Researcher: What is the target, and where does the binder sit on it?

Modeller: It is a PA2169 family four-helix-bundle protein from a Caldilineaceae bacterium, and the sequence shown may be one domain of it. The binder is a nanobody, a single antibody domain that reaches its target mainly through three loops, CDR1 to CDR3. The site combines helix residues with nearby loops. Both chains are numbered sequentially from their first residue.

Researcher: These are the two starting sequences.
Target: MTKSQSAPFPSTLGGETQAKDETAERTLATLIKLNNDSAGAYQMAADLLHDEEQVALCREFAAQHNRFSNELAQLQSKRGGFVPEIETMAGLVQEAWMNMHTWVSGDKEAILTECDRADELAIDYYREALNRSLPEEVKDLVQKQRKQLEAEHGRIHQVAAQAQS
Starting binder: QVQLQESGGGLVQAGGSLRLSCAASGSILSSSEVDWDRQAPGKQRELVATIDPLGVKFYADSVKGRFTISRDNAKNTVYLQMNSLKPEDTAVYYCNALRLRLGGPSERYWGQGTQVTVSS

Modeller: On the target's helices, the site includes Glu25, Arg26, Ala29, Thr30, Lys33, Leu34, Asp124, Tyr125 and Glu128. Its loops add Pro8, Phe9, Pro10, Leu13, Phe82, Pro84 and Arg132. So there are greasy patches with charges of both signs around them. Nothing here was measured in a lab: the structures are modelled, and each effect is called from a prediction model's confidence in the interface.

Researcher: Following L54R + R101S, in CDR2 and CDR3, how does the binder compare with the running best, which is still the starting design?

Modeller: It is predicted to bind worse, so the start stays. Leu54 lies against the target's Thr30, Lys33, Leu34 and Tyr125, while Arg101 only grazes Asp124. The variant has no reliably placed contacts. A likely reason is that Arg54 brings positive charge to a greasy spot beside Lys33, though R101S may share the blame.

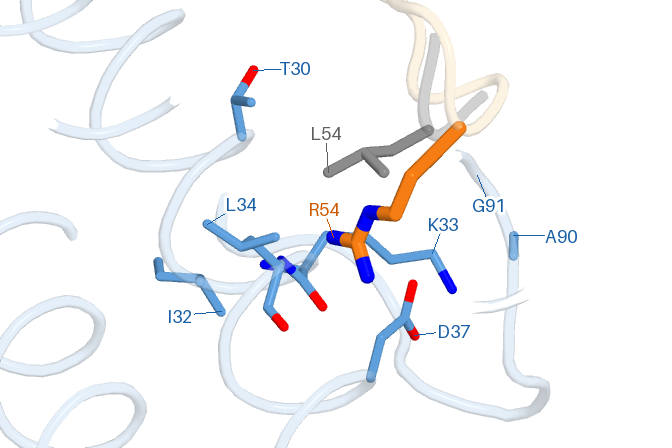
Close-up of L54R laid onto the earlier design's pose, near target residues Thr30, Lys33 and Leu34, with the old side chain gray, the new one orange and the target blue. The close-ups each come from a single predicted structure, whose polar contacts are dashed; some don't hold up in repeat predictions, and the text doesn't count them.

Researcher: I would be grateful to learn whether E33L + P53N, in CDR1 and CDR2, is expected to keep, gain or lose binding.

Modeller: It is likely to lose binding, and the starting design is kept. Glu33 forms salt bridges with the target's Arg26 and Arg132; Pro53 makes only slight contact with Tyr125. Neither new residue is placed with confidence. Leucine has no charge to offer two arginines, which probably hurts, but the pair was not separated.

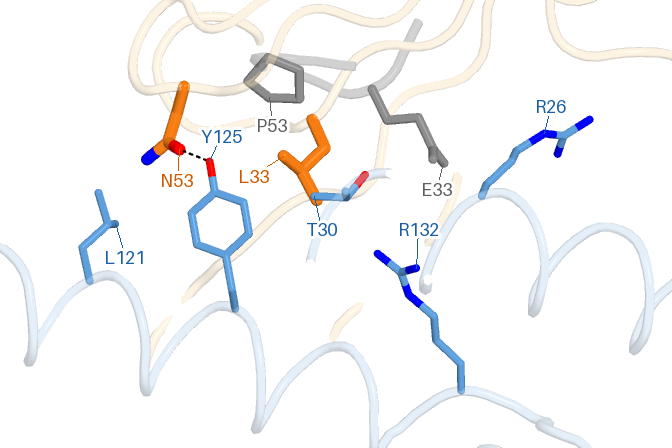
Close-up of E33L and P53N near target residues Arg26, Tyr125 and Arg132.

Researcher: Is E33D + S106T an upgrade over the running best? It keeps the negative charge in CDR1 and the hydroxyl in CDR3.

Modeller: No, it is a predicted downgrade, and the start still stands. Before the change, Glu33 pairs with Arg26 and Arg132, and Ser106 hydrogen-bonds to the target's Glu128. Neither contact is dependably modelled afterwards. Aspartate is shorter than glutamate, so it may reach the arginines less well; the part played by Thr106 is unknown.

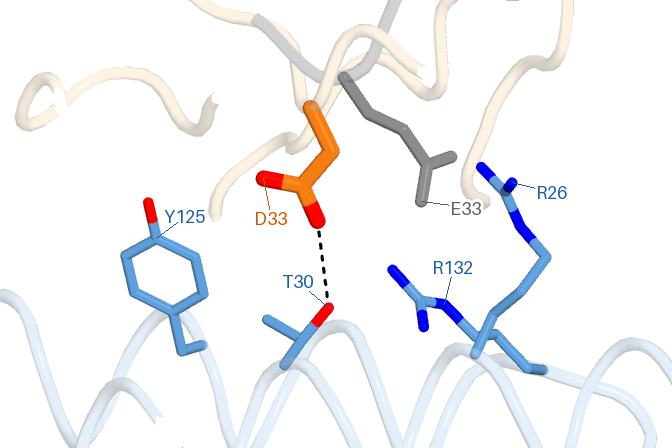
Close-up of E33D near target residues Arg26 and Arg132.

Researcher: How does the binder compare following L102F + P105V, both in CDR3?

Modeller: It is predicted to bind better and becomes the running best. Leu102 packs against the target's Leu121 and Asp124; Phe102 keeps both and adds Tyr125. The larger aromatic surface plausibly helps. Position 105 has no steady target contact before or after, but the mutations came together and the pose shifts, so the credit stays shared. One contact goes the other way: Leu100 no longer packs on Tyr125.

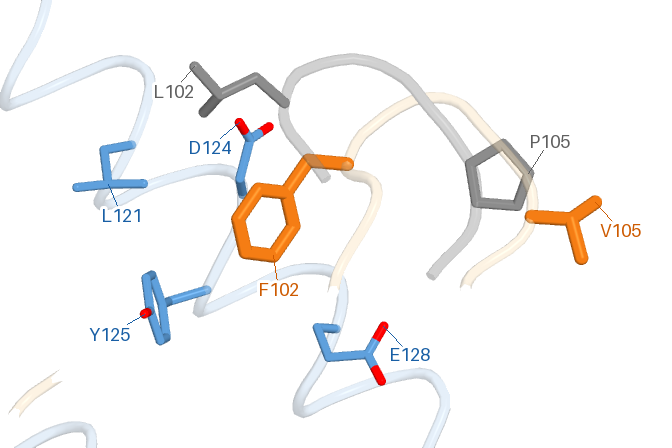
Close-up of L102F and P105V near target residues Leu121, Asp124 and Tyr125.

Researcher: With Phe102 and Val105 carried forward, is D52S in CDR2 expected to keep, gain or lose binding?

Modeller: It is likely to lose a great deal of binding, so the mutation is dropped. Asp52 hydrogen-bonds to the target's Thr30, and Ser52 has no trustworthy placement. Serine can also hydrogen-bond, but it is smaller and uncharged, so polarity alone is apparently not enough here.

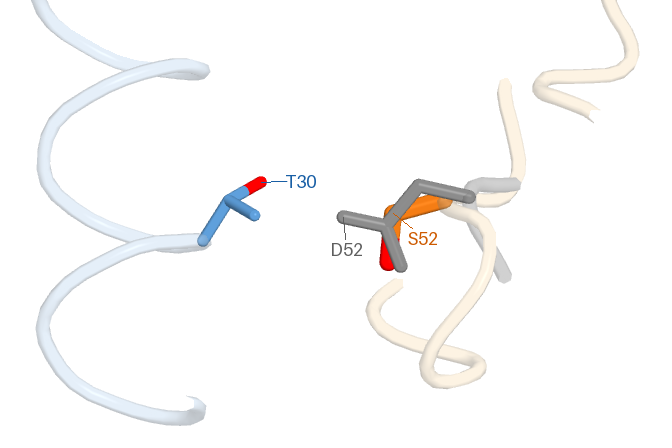
Close-up of D52S laid onto the earlier design's pose, near target residue Thr30.

Researcher: Is F102I an upgrade? It swaps the new aromatic in CDR3 for a branched aliphatic.

Modeller: No, the model calls it a downgrade, and Phe102 remains. Phe102 touches Leu121, Asp124 and Tyr125 on the target, whereas Ile102 is not confidently positioned. This single mutation suggests that a greasy side chain is not sufficient, and that the flat aromatic ring matters beside Tyr125.

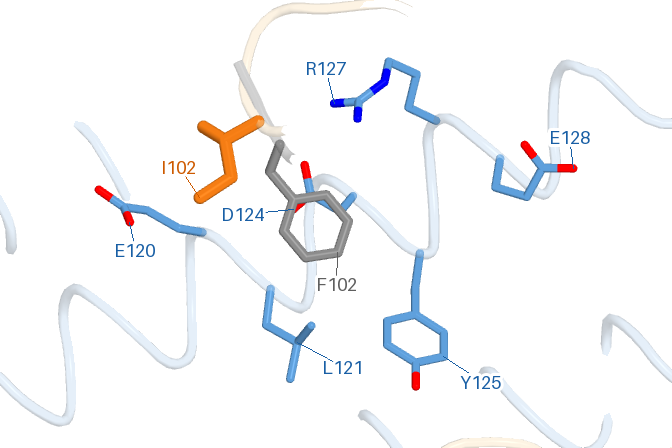
Close-up of F102I near target residues Leu121, Asp124 and Tyr125.

Researcher: Following L54Y in CDR2, how does the binder compare with the running best?

Modeller: It is predicted to bind far worse, and Leu54 is retained. In the current pose Leu54 packs against the target's Leu34 and Tyr125. Tyr54 has no dependable contacts. Tyrosine is bulkier and carries a polar hydroxyl, so either feature could disturb a spot that suits leucine.

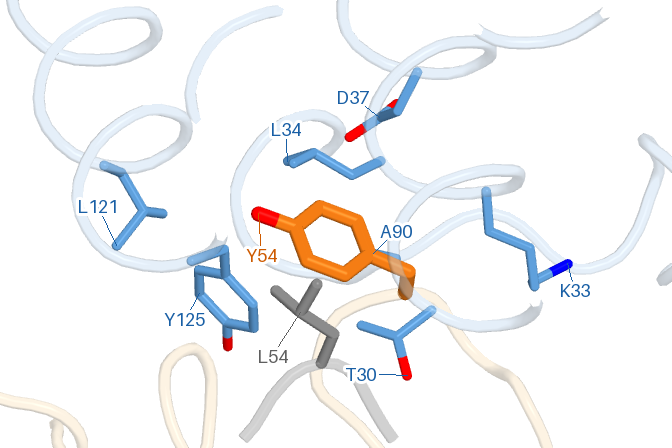
Close-up of L54Y near target residues Lys33, Leu34 and Tyr125.

Researcher: What is expected of L100S, in CDR3: kept, gained or lost binding?

Modeller: A large loss is likely, so Leu100 stays. It rests against the target's Glu128, presumably through the carbon part of that side chain. Ser100 is not reliably modelled there. The simplest inference is that serine, small and polar, gives up most of leucine's greasy surface.

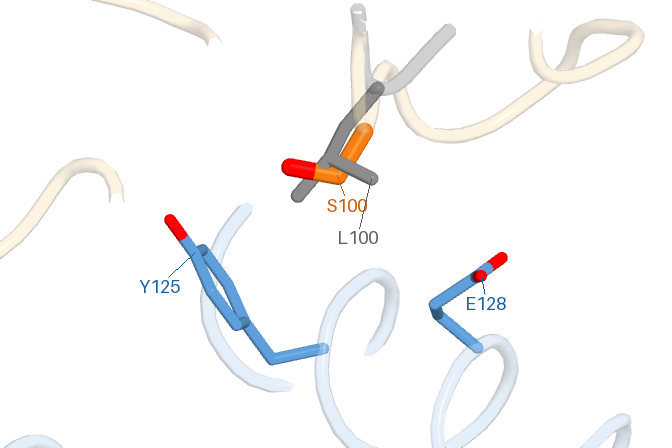
Close-up of L100S laid onto the earlier design's pose, near target residues Tyr125 and Glu128.

Researcher: Is L54F + F102I an upgrade? One aromatic arrives in CDR2 as another leaves CDR3.

Modeller: No, it is a predicted downgrade, and the running best is unchanged. Leu54 loses its modelled packing on Leu34 and Tyr125, and Phe102 its packing on Leu121, Asp124 and Tyr125. F102I is already unfavorable alone, so this result cannot say how much harm Phe54 does. It does show that Phe54 fails to rescue the design.

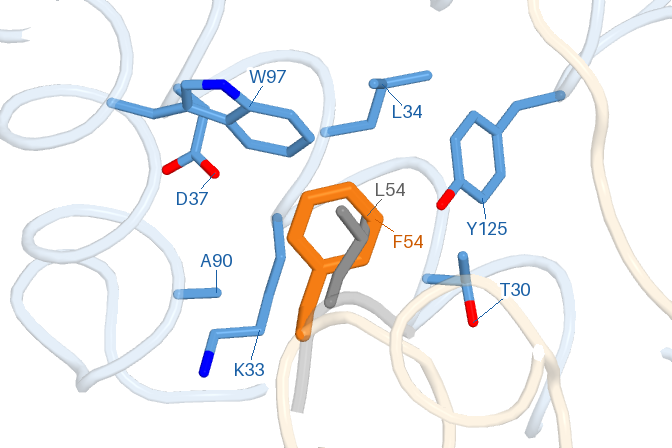
Close-up of L54F near target residues Leu34 and Tyr125.

Researcher: How does the binder fare following T50F + L54K, both in CDR2?

Modeller: It is predicted to bind far worse, and neither mutation is kept. Thr50 packs against the target's Arg26, and Leu54 against Leu34 and Tyr125; both contacts lack a credible replacement. Lys54 puts a positive charge near the target's own Lys33, which probably counts against it. Phe50 is much larger than threonine, and its share is unresolved.

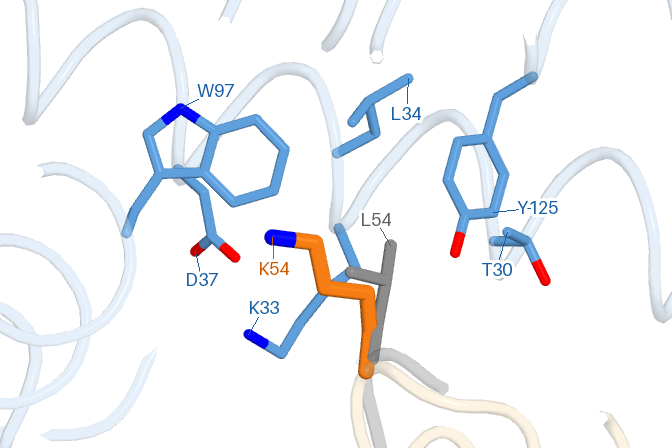
Close-up of L54K laid onto the earlier design's pose, near target residues Lys33, Leu34 and Tyr125.

Researcher: Would D52F + F58Y, again in CDR2, keep, gain or lose binding?

Modeller: It is likely to lose much of it, so both original residues remain. Asp52 holds its hydrogen bond to Thr30, and Phe58 packs on the target's Glu25 and Arg26. The variant shows neither with confidence. Phenylalanine cannot replace aspartate's charge or side-chain hydrogen bonding, a likely part of the problem. The effect of Tyr58 cannot be isolated.

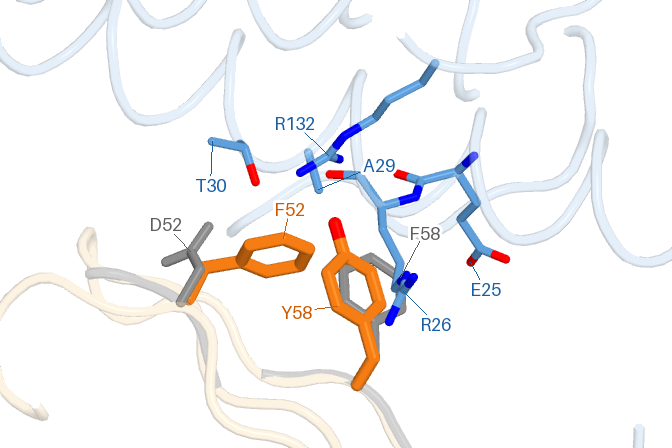
Close-up of D52F and F58Y laid onto the earlier design's pose, near target residues Glu25, Arg26 and Thr30.

Researcher: Is P53V + F58T an upgrade?

Modeller: No, the prediction is a steep downgrade, and the running best holds. Pro53 has only a marginal contact with the target's Tyr125, while Phe58 packs on Glu25 and Arg26. Neither replacement is securely placed. Threonine offers far less greasy surface than phenylalanine, which may explain much of the loss, though P53V is not tested alone.

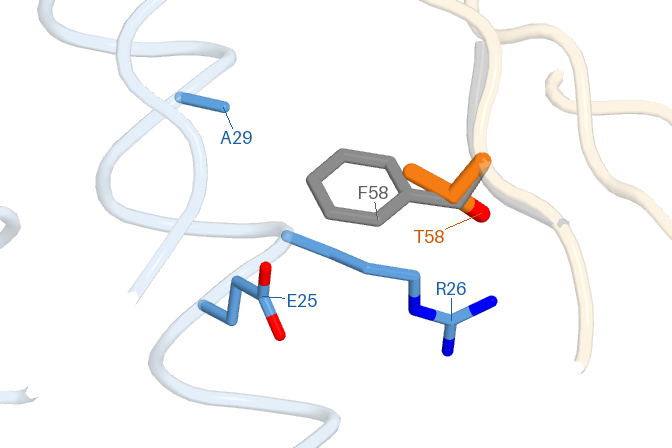
Close-up of F58T laid onto the earlier design's pose, near target residues Glu25, Arg26 and Ala29.

Researcher: Following L54E + F58H, how does the binder compare?

Modeller: It is predicted to bind far worse, so Leu54 and Phe58 stay. The first packs on Leu34 and Tyr125, the second on Glu25 and Arg26, and the variant retains neither contact reliably. Both mutations swap a greasy side chain for a more polar one, a poor match for packing, but their separate costs are unknown.

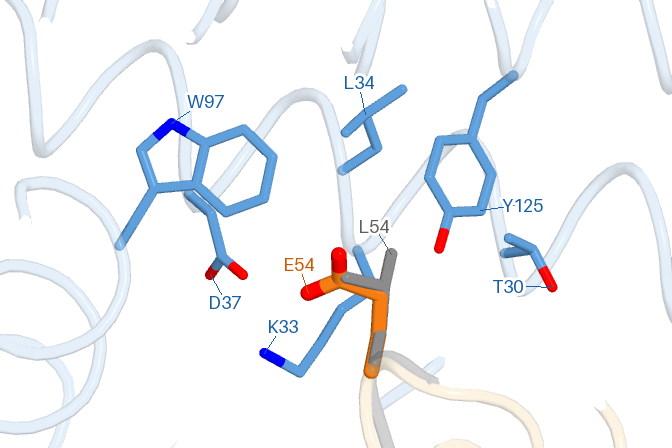
Close-up of L54E laid onto the earlier design's pose, near target residues Lys33, Leu34 and Tyr125.

Researcher: And D52P, alone in CDR2: is binding expected to be kept, gained or lost?

Modeller: A large loss is likely, and Asp52 is retained. Its hydrogen bond to the target's Thr30 has no confident counterpart in the variant. Proline's side chain has neither charge nor hydrogen-bonding groups, so it cannot do aspartate's job.

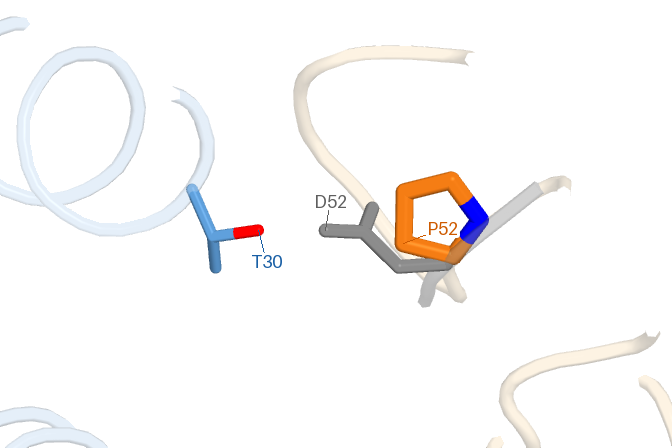
Close-up of D52P laid onto the earlier design's pose, near target residue Thr30.

Researcher: Is S106N in CDR3 an upgrade over the running best?

Modeller: Yes, it is a large predicted upgrade, and Asn106 is carried forward. In the preceding pose Ser106 makes only light contact with the target's Glu128; Asn106 hydrogen-bonds to it. Asparagine is longer than serine and adds no negative charge, which plausibly suits a glutamate partner. The pose also shifts, and Phe58 gains packing on the target's Phe82, so the new hydrogen bond may not be the whole story.

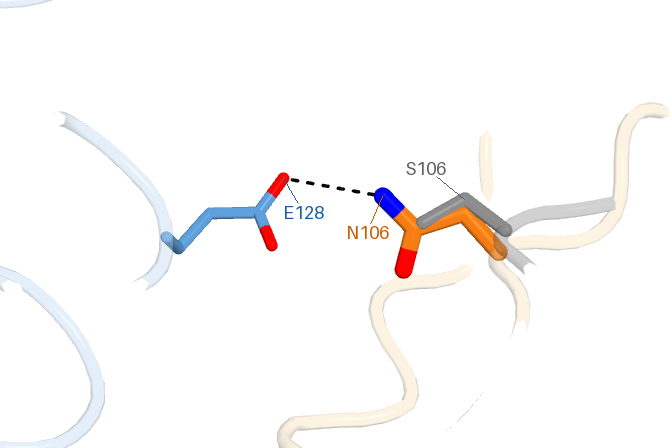
Close-up of S106N, with the old binder laid onto the new pose, near target residue Glu128.

Researcher: With Asn106 in place, how does the binder compare following T50S + F58L, both in CDR2?

Modeller: It is predicted to bind better, and both mutations join the running best. Thr50 packs on and hydrogen-bonds to the target's Arg26, whereas Ser50 makes only light contact. Phe58 packs on Glu25, Arg26, Ala29 and Phe82; Leu58 keeps Arg26 and Phe82. The listed contacts shrink, so they do not explain the gain. The pose moves too, and the two mutations cannot be credited separately.

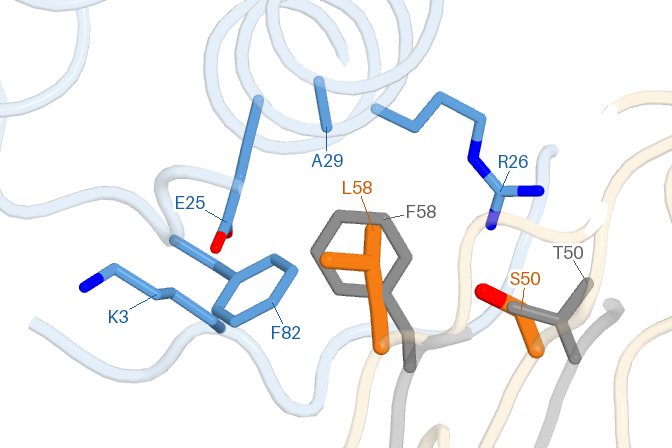
Close-up of T50S and F58L near target residues Glu25, Arg26, Ala29 and Phe82.

Researcher: Is S30G, in CDR1, expected to keep, gain or lose binding?

Modeller: It is likely to keep it, with no clear difference, so the running best retains Ser30. Neither residue has a steady target contact. The pose shifts, but this position appears to have little direct role.

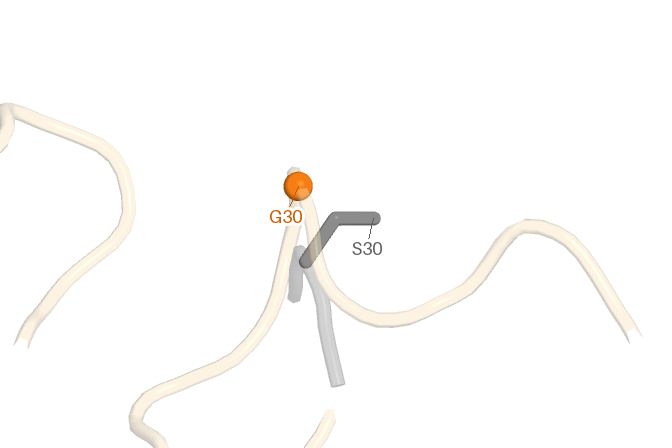
Close-up of S30G, where no target residue is close enough to be drawn.

Researcher: Which design is the overall best, then?

Modeller: It is the one carrying L102F, P105V, S106N, T50S and F58L, predicted to be far better than the start.
Best design: QVQLQESGGGLVQAGGSLRLSCAASGSILSSSEVDWDRQAPGKQRELVASIDPLGVKLYADSVKGRFTISRDNAKNTVYLQMNSLKPEDTAVYYCNALRLRFGGVNERYWGQGTQVTVSS

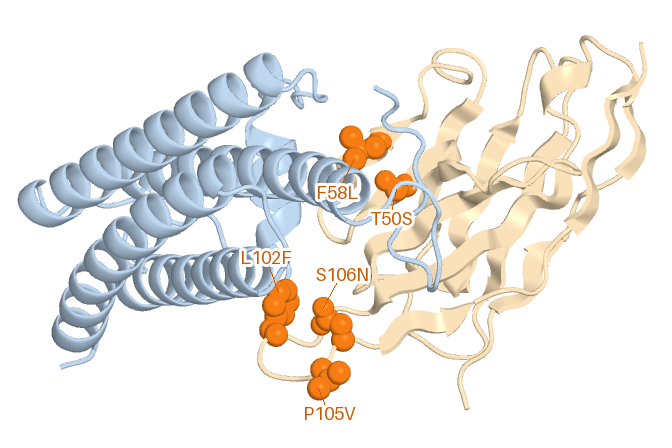
The whole final complex, with the target pale blue, the binder pale orange and the side chains that differ from the start shown as orange spheres.

Researcher: What does this target want from a binder?

Modeller: The predictions favor a negative residue at 33, where Glu33 pairs with the target's Arg26 and Arg132; Asp35 also pairs with Arg26. Glutamate looks preferable to leucine or aspartate at 33, though both were tried alongside other mutations. At 52, aspartate is strongly favored for its hydrogen bond to Thr30, since serine and proline each fail alone.

For packing, leucine is favored at 54, against Leu34 and Tyr125. Tyrosine fails there alone, and the charged residues and phenylalanine fail in pairs. Leu100 belongs against Glu128, and serine is a poor substitute. Phenylalanine suits 102, beside Asp124, Tyr125 and Glu128, and isoleucine does not. At 58, leucine works alongside Ser50, packing on Arg26 and Phe82, while the polar replacements fail only in combinations. Val56 adds packing on Ala29 and Lys33, and the framework residues Arg45 and Trp110 reach the loop around Phe9; none of these three was varied.

At 106, asparagine is clearly favored over serine for its hydrogen bond to Glu128. The main things to avoid are polar or charged side chains in the greasy contacts, and the loss of the acids facing Arg26 and Thr30. Whether any of these designs truly binds remains unknown.